# Reshaping an antibody Fv against an ESX-1 secretion-associated protein

The target was an ESX-1 secretion-associated protein from Actinomycetes, possibly a single domain of it: MSLTLTDQDKSTLRTAAYGAVSLLAAATDSPHRVATQGSIALASATGPIGHVLAAKSGDINLYGKTVAELADQVLPALTASVALLGPDADDFRTTIQVAIEAATQGQDSPVLAEMSRKITAALS

The starting antibody Fv: VH: QVQLQESGGDLVKPGGSLRLSCAASGFTFSSYTMNWVRQAPGKGLEWLSSIYAEDGITNYADSVKGRFTISRDNAKNSLYLQMNSLRAEDTAVYYCARLLIGNSIVGDDVYWGQGTLVTVSS VL: QSALTQPPSASGSPGQSVTISCTGTSSDVGNFNYVSWYQQHPGKAPKLMIYEVSKRPSGVPDRFSGSKSGNTASLTVSGLQAEDEADYFCSSNILFVVVVFGGGTKLTVL

Structure prediction before any mutation:
């Protein structure tokens, strides 16, 4: 299957990926490190999906007043991204997991661990 | 009419502690993420901390983490900042604020209190 | 922590236009539409003038406008008036969560 993504598909993938890093940052009381390390991991991603996530664009739209509202947007977007990509979803899962690991390195928080688990589950 | 009113600013010595309060009225306080922001004399604004509406998750800027604690009492419509181990560089006007997070939802607005002055000096 | 970069000062004569820049990164300005601009007169709390890059709250005159190109947001104040003399701060988020501010620009009306 050839990887043929519309501009809307790319926006969906970016919104899901950067949304996941945003959820992690919102789940910690040290958000600068989490946000910075997670974003660097996404911006450094390689391969076909990695290049979509690393590209600069103005098409990421995240809404919500609370962590719960952000999760209600982001977790379904991650699942939809997996479905959209079909056979190519493993590249997306791996890229997100690398970003989670980069963002959470050196932190020990039950809330952060629970959020990481929810993100991983949404990627299944 | 939305109002935020800070109180508790004072002159304190380095190493001291101070607790700031912010009384909120005119909106459903429990439904909004609240923030503390400070402004040193002649300087710009520095975000310090947020506390989320529903789950009460807190976030801190690196400059204050471990020394400052944000908290809220939704029954009293009040926001607090406990400041410990104060340093001269903590001298600033401290604002209570309801800020935009992400893209705005129709009906959301930004509100700032008047600020309360904290001076840390020997 | 990353800060947004603003020029420390700007000036113009009454009736002229002035543009104030706010430069960040892809994580706060480039990839998101969260930039806000605040006006602050001496001794007063900041007032929101622009949100989501280019939107004006009710009650803000249309001579205040905002735009963005790449990692740089801009506030343009046209038809300068004496009361526009103030400090102007941009704000955004690192992603959705981390609030960042610019260092501020003192606008002088000559």
């Amino acid at each position: 299957m050839s990887l043929t993504l519309t501009d809307q598909d790319k926006s969906t993938l970016r919104t899901a990926a950067y949304g996941a890093v945003s959820l992690l940052a919102a789940a910690t009381d040290s958000p600068h490190r989490v946000a910075t390390q997670g974003s660097i991991a996404l911006a450094s991603a390689t391969g076909p999906i990695g290049h979509v996530l690393a590209a600069k664009s103005g098409d990421i739209n995240l809404y919500g007043k609370t962590v719960a509202e952000l999760a209600d947007q982001v977790l379904p977007a991650l699942t939809a991204s997996v479905a959209l990509l079909g056979p190519d979803a493993d590249d997306f899962r791996t890229t997100i997991q690398v970003a989670i690991e980069a963002a959470t390195q050196g932190q020990d928080s039950p809330v952060l661990a629970e959020m990481s688990r929810k993100i991983t589950a949404a990627l299944s | 009419q939305v109002q935020l009113q800070e109180s508790g600013g004072d002159l304190v010595k380095p190493g001291g502690s101070l607790r700031l309060s912010c009384a909120a009225s005119g909106f459903t306080f429990s439904s909004y993420t609240m923030n503390w922001v400070r402004q040193a004399p002649g300087k710009g604004l520095e975000w310090l901390s947020s506390i989320y509406a529903e789950d009460g998750i807190t976030n801190y800027a690196d400059s204050v983490k471990g020394r400052f604690t944000i908290s809220r009492d939704n029954a009293k419509n009040s926001l607090y900042l406990q400041m410990n181990s104060l340093r001269a560089e903590d001298t600033a006007v401290y604002y209570c604020a309801r800020l935009l997070i992400g893209n705005s939802i129709v009906g959301d607005d930004v509100y700032w209190g008047q600020g309360t002055l904290v001076t840390v000096s020997s | 922590q990353s800060a947004l970069t603003q020029p420390p000062s700007a000036s113009g004569s009454p009736g002229q236009s002035v543009t104030i820049s706010c430069t960040g990164t892809s994580s706060d300005v480039g990839n998101f539409n969260y930039v806000s601009w605040y006006q602050q007169h001496p001794g007063k709390a900041p007032k929101l003038m622009i949100y989501e890059v280019s939107k004006r709250p009710s009650g803000v005159p249309d001579r205040f406008s905002g735009s963005k190109s790449g990692n740089t947001a801009s506030l343009t104040v046209s038809g300068l008036q004496a009361e526009d003399e103030a400090d102007y701060f941009c704000s955004s988020n690192i992603l959705f969560v981390v609030v960042v501010f610019g260092g501020g620009t003192k606008l002088t009306v000559l």

The site combined a helical face, including target Y18, S22, A26 and A35, with loops around target T28–S30 and I60–T66. The heavy chain's CDR-H2 lay against target T66 and V67, and its CDR-H3 paired backbone to backbone with target L62. The light chain's CDR-L3 covered the helical face.

Residues are numbered sequentially along each chain, not by an antibody scheme. All structures and binding outcomes here were computed, not measured.

## Step 1

For heavy-chain T58→V and N59→D with light-chain N31→T, the predicted direction of binding was downward. No reliable pose emerged. Heavy-chain N59 had hydrogen-bonded to the backbone of target T28 and packed against P31, whereas the other two residues only grazed the target. Aspartate cannot donate a hydrogen bond, which may have mattered, but no change was tested alone. The starting design remained the running best.

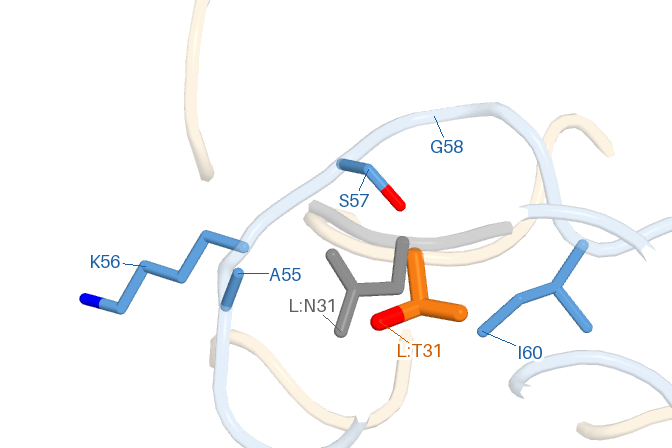
Light-chain N31→T, laid onto the earlier pose near target K56, S57, G58 and I60, with the old side chain gray, the new one orange and target residues blue. These views use one predicted model apiece and draw its polar contacts as dashes; some don't hold up in repeat predictions, and the text doesn't count them.

## Step 2

The heavy-chain D55→S variant was predicted to underperform the running best. The aspartate, in CDR-H2, had only brushed target V67 and A68, yet serine left the complex without a dependable pose. Such slight contacts did not explain the loss.

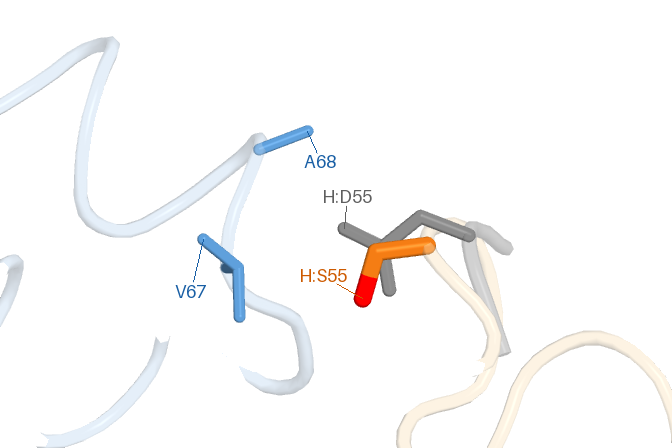
Heavy-chain D55→S, laid onto the earlier pose beside target V67 and A68.

## Step 3

Heavy-chain Y52→S with light-chain S27→G and I94→F yielded a binder expected to grip less firmly. Its placement was uncertain. The tyrosine had rested on target T66 and V67, and serine offered far less surface for that job. This was a plausible cause, though the light-chain changes, at marginal contacts with target S39, H32 and A35, could have contributed.

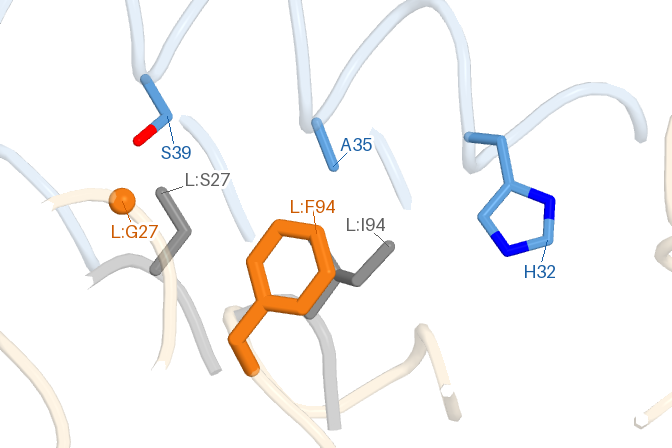
Light-chain I94→F and S27→G with target H32, A35 and S39.

## Step 4

Next came heavy-chain T58→H with light-chain S27→A and L95→F, which left predicted binding about level and were not kept. Light-chain L95 had packed against target Y18, V21, S22 and A35; phenylalanine retained only S22 and A35, so its extra bulk bought no coverage. The histidine made no lasting contact, and the alanine still skimmed target S39.

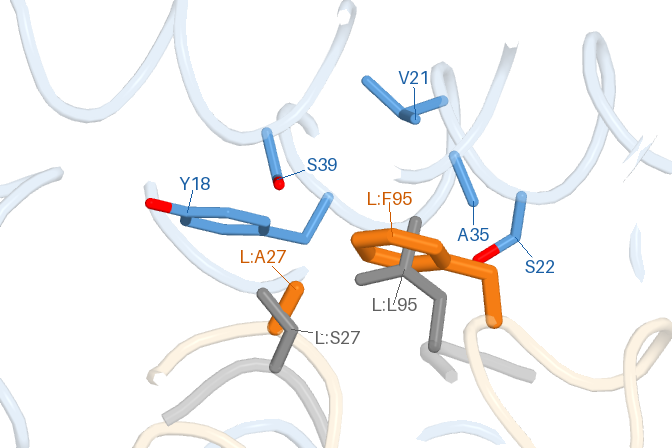
Light-chain L95→F and S27→A with target Y18, V21, S22, A35 and S39.

## Step 5

Heavy-chain D55→Y was unfavorable for predicted binding. Like serine, tyrosine gave no trustworthy pose. Since both a small and a large replacement fared worse, the aspartate itself may have mattered, perhaps by supporting the shape of CDR-H2.

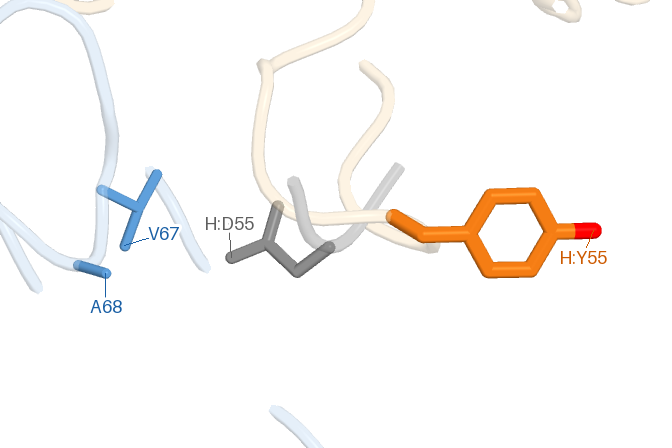
Heavy-chain D55→Y beside target V67 and A68.

## Step 6

With heavy-chain A53→G and light-chain F32→L and F96→Y, computed binding moved downward. The model could not place the variant with confidence. Light-chain F32 had covered target Y18 and I60, and light-chain F96 had nestled among target L62, Y63, G64 and L70. Shrinking one side chain and adding a hydroxyl to the other may have disturbed this largely hydrophobic packing. The glycine, replacing a slight contact with target T66, could also have loosened CDR-H2.

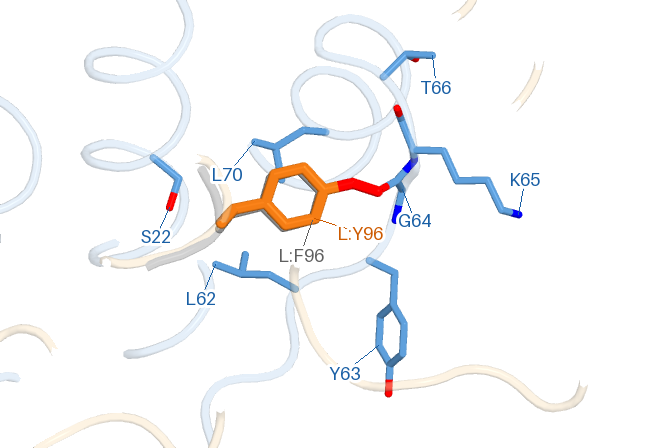
Light-chain F96→Y with target S22, L62, Y63, G64 and L70.

## Step 7

The light-chain N31→S variant paralleled the running best in predicted binding and was set aside. Asparagine had skirted target A55–I60, and serine skirted only G58–I60. Neither made a firm contact, so there was apparently little to lose.

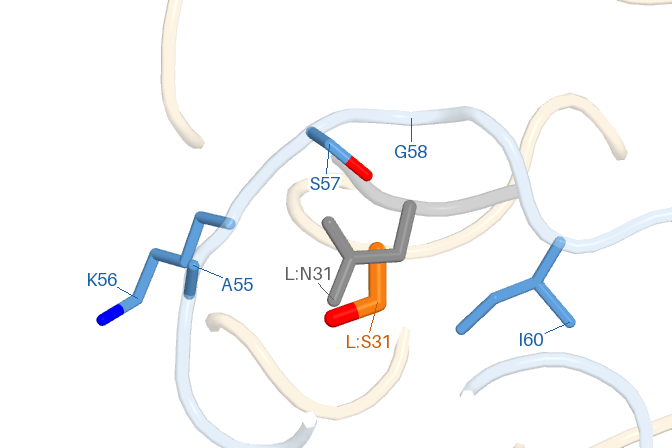
Light-chain N31→S beside target A55, K56, S57, G58 and I60.

## Step 8

Light-chain G30→V produced a binder predicted to hold the target less firmly. No convincing pose was found. The glycine had only just reached target S57 and G58, so lost contacts were an unlikely cause. CDR-L1 may have needed a backbone shape that a branched residue adopts poorly.

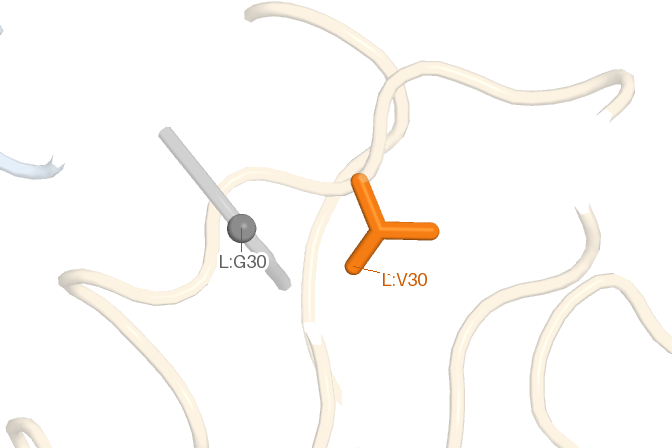
Light-chain G30→V, laid onto the earlier pose, with no target residue close enough to draw.

## Step 9

Then came heavy-chain Y52→W, which greatly improved predicted binding and became the running best. Tryptophan kept the tyrosine's contacts with target T66 and V67 and added A26 and K65. Its broader ring apparently bridged the helix and the neighboring loop.

New hydrogen bonds formed around it, from heavy-chain D55 and N59 to the backbones of target V67 and A26. Heavy-chain D62 also replaced heavy-chain K65 as the hydrogen-bond partner of target S30.

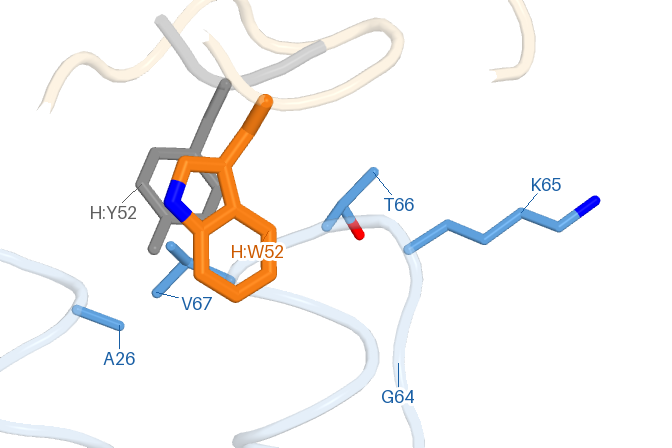
Heavy-chain Y52→W with target A26, G64, K65, T66 and V67.

## Step 10

Light-chain V29→P was neutral for predicted binding and was not adopted at this step. Valine had no stable contact, whereas proline packed against target S39. Elsewhere, heavy-chain W52 reached target L70, but light-chain F32 left target I60 and heavy-chain D62 lost its bond to target S30. The gains and losses seemed to cancel.

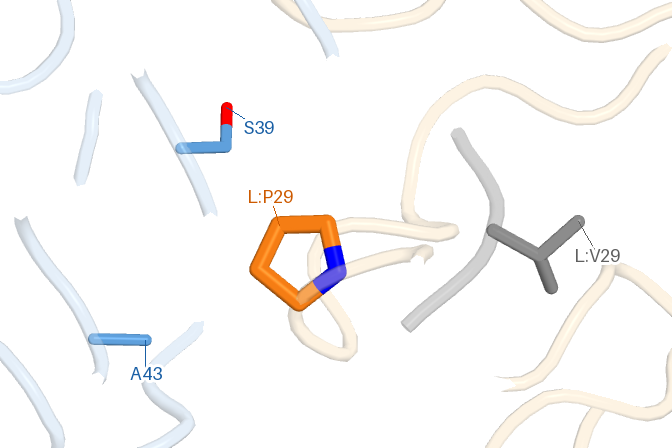
Light-chain V29→P near target S39 and A43, with the old binder laid onto the new pose.

## Step 11

For heavy-chain G102→L with light-chain V29→P and L95→S, the predicted direction was upward, and all three entered the running best. In CDR-H3, glycine had scarcely met target L62; leucine packed against L62, Y63, G64 and L70, a largely hydrophobic patch suited to it.

Light-chain S95 gave up most of the old leucine's packing but kept target A35 and the backbone hydrogen bond to target S22. Its hydroxyl added bonds to both the side chain and backbone of that serine. The proline lay against target Y18 and A43. Since proline alone had been neutral, the other changes probably contributed, though their shares could not be separated.

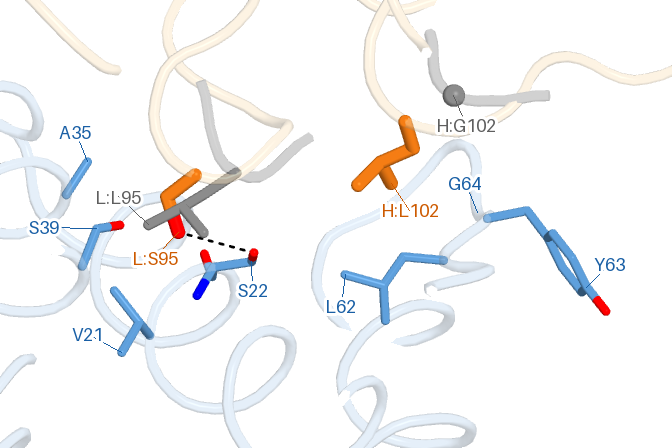
Light-chain L95→S and heavy-chain G102→L with target S22, A35, L62, Y63 and G64.

## Step 12

The variant with heavy-chain A53→G and light-chain P29→V and S95→L fell far short of the running best in predicted binding. The leucine regained packing on target Y18, V21 and S22 but lacked the hydroxyl's hydrogen bonds, and the valine lost the proline's contacts. Heavy-chain N59 and Y60 also lost backbone bonds to target A26, T28 and D29. The glycine may have unsettled CDR-H2, so the drop could not be assigned to the two reversions alone.

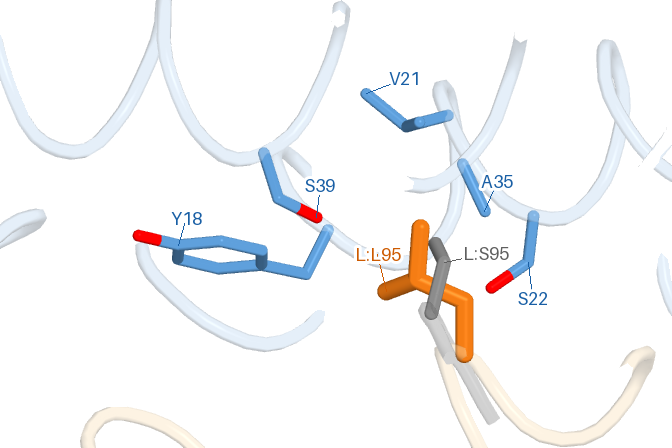
Light-chain S95→L with target Y18, V21, S22, A35 and S39.

## Step 13

Heavy-chain Y32→N and N103→D with light-chain S95→R gave a binder expected to grip far less firmly. It had no well-defined pose. Heavy-chain Y32 had packed against and hydrogen-bonded to target K65, while heavy-chain N103 had lain along target L62 and Y63. Arginine put a long, charged side chain where serine had fitted against target S22. Any of the three could have been responsible.

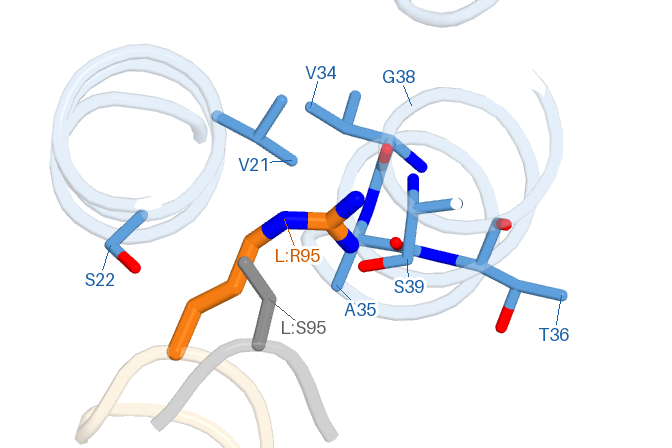
Light-chain S95→R, laid onto the earlier pose near target V21, S22, A35 and S39.

## Step 14

Next were heavy-chain Y32→F and light-chain P29→I and S95→Y, which worsened predicted binding. Phenylalanine still packed against target K65 but could not hydrogen-bond to it, and isoleucine lost the proline's contacts. The new tyrosine spread across the helical face and bonded to target S39, yet kept only the backbone bond to S22. Its broader packing apparently did not offset the combined losses.

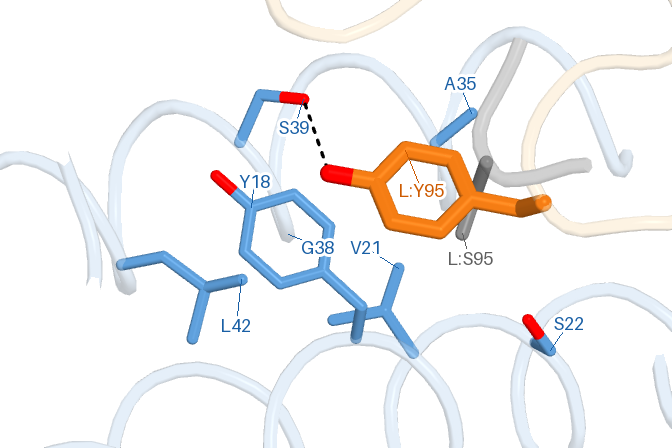
Light-chain S95→Y with target Y18, V21, S22, A35 and S39.

## Step 15

Heavy-chain V106→T was favorable for predicted binding and became the running best. Neither residue held a contact with the target, so the effect was presumably indirect. Nearby heavy-chain S104 gained a hydrogen bond to the backbone of target G64, suggesting a repositioned CDR-H3. Heavy-chain Y32, heavy-chain D55 and light-chain V97 each lost an interaction, so contacts only partly explained the gain.

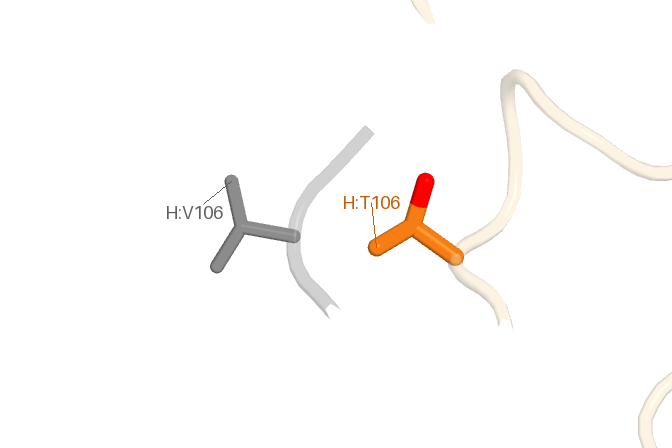
Heavy-chain V106→T, with the old binder laid onto the new pose and no target residue close enough to draw.

## The final design

The overall best carried heavy-chain Y52→W, G102→L and V106→T and light-chain V29→P and L95→S. It was predicted to bind far better than the start, with a confidently modelled interface.

Its sequence: VH: QVQLQESGGDLVKPGGSLRLSCAASGFTFSSYTMNWVRQAPGKGLEWLSSIWAEDGITNYADSVKGRFTISRDNAKNSLYLQMNSLRAEDTAVYYCARLLILNSITGDDVYWGQGTLVTVSS VL: QSALTQPPSASGSPGQSVTISCTGTSSDPGNFNYVSWYQQHPGKAPKLMIYEVSKRPSGVPDRFSGSKSGNTASLTVSGLQAEDEADYFCSSNISFVVVVFGGGTKLTVL

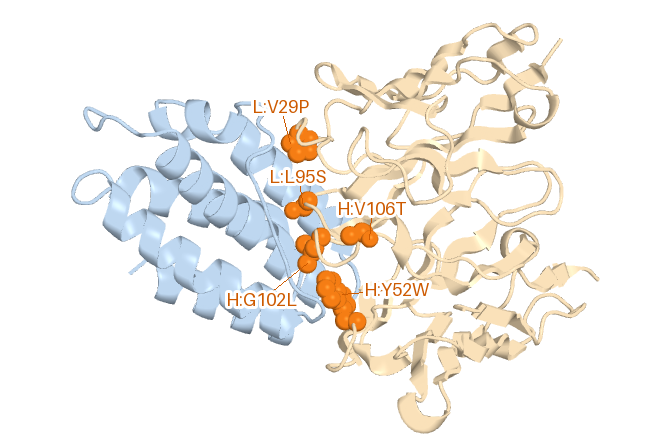
The final complex, with the target pale blue, the binder pale orange and the changed side chains as orange spheres.

## What this target wants

The predictions most clearly favored a broad aromatic at heavy-chain 52, spanning target A26 and K65–V67. Beside it, heavy-chain D55 and N59 hydrogen-bonded to the target's backbone. They also favored threonine at heavy-chain 106, away from direct contact.

As a group, they favored leucine at heavy-chain 102 against target L62 and L70, a small hydroxyl at light-chain 95 facing target S22, and proline at light-chain 29. Heavy-chain N103 paired with the backbone of target L62, while hydrophobic light-chain I94 and F96–V98 completed the packing.

The predictions argued against serine or tyrosine at heavy-chain 55 and valine at light-chain 30, despite how little those positions touched the starting site. Serine at heavy-chain 52, glycine at heavy-chain 53 and bulky replacements for light-chain S95 also looked risky, though each was tried only alongside other changes.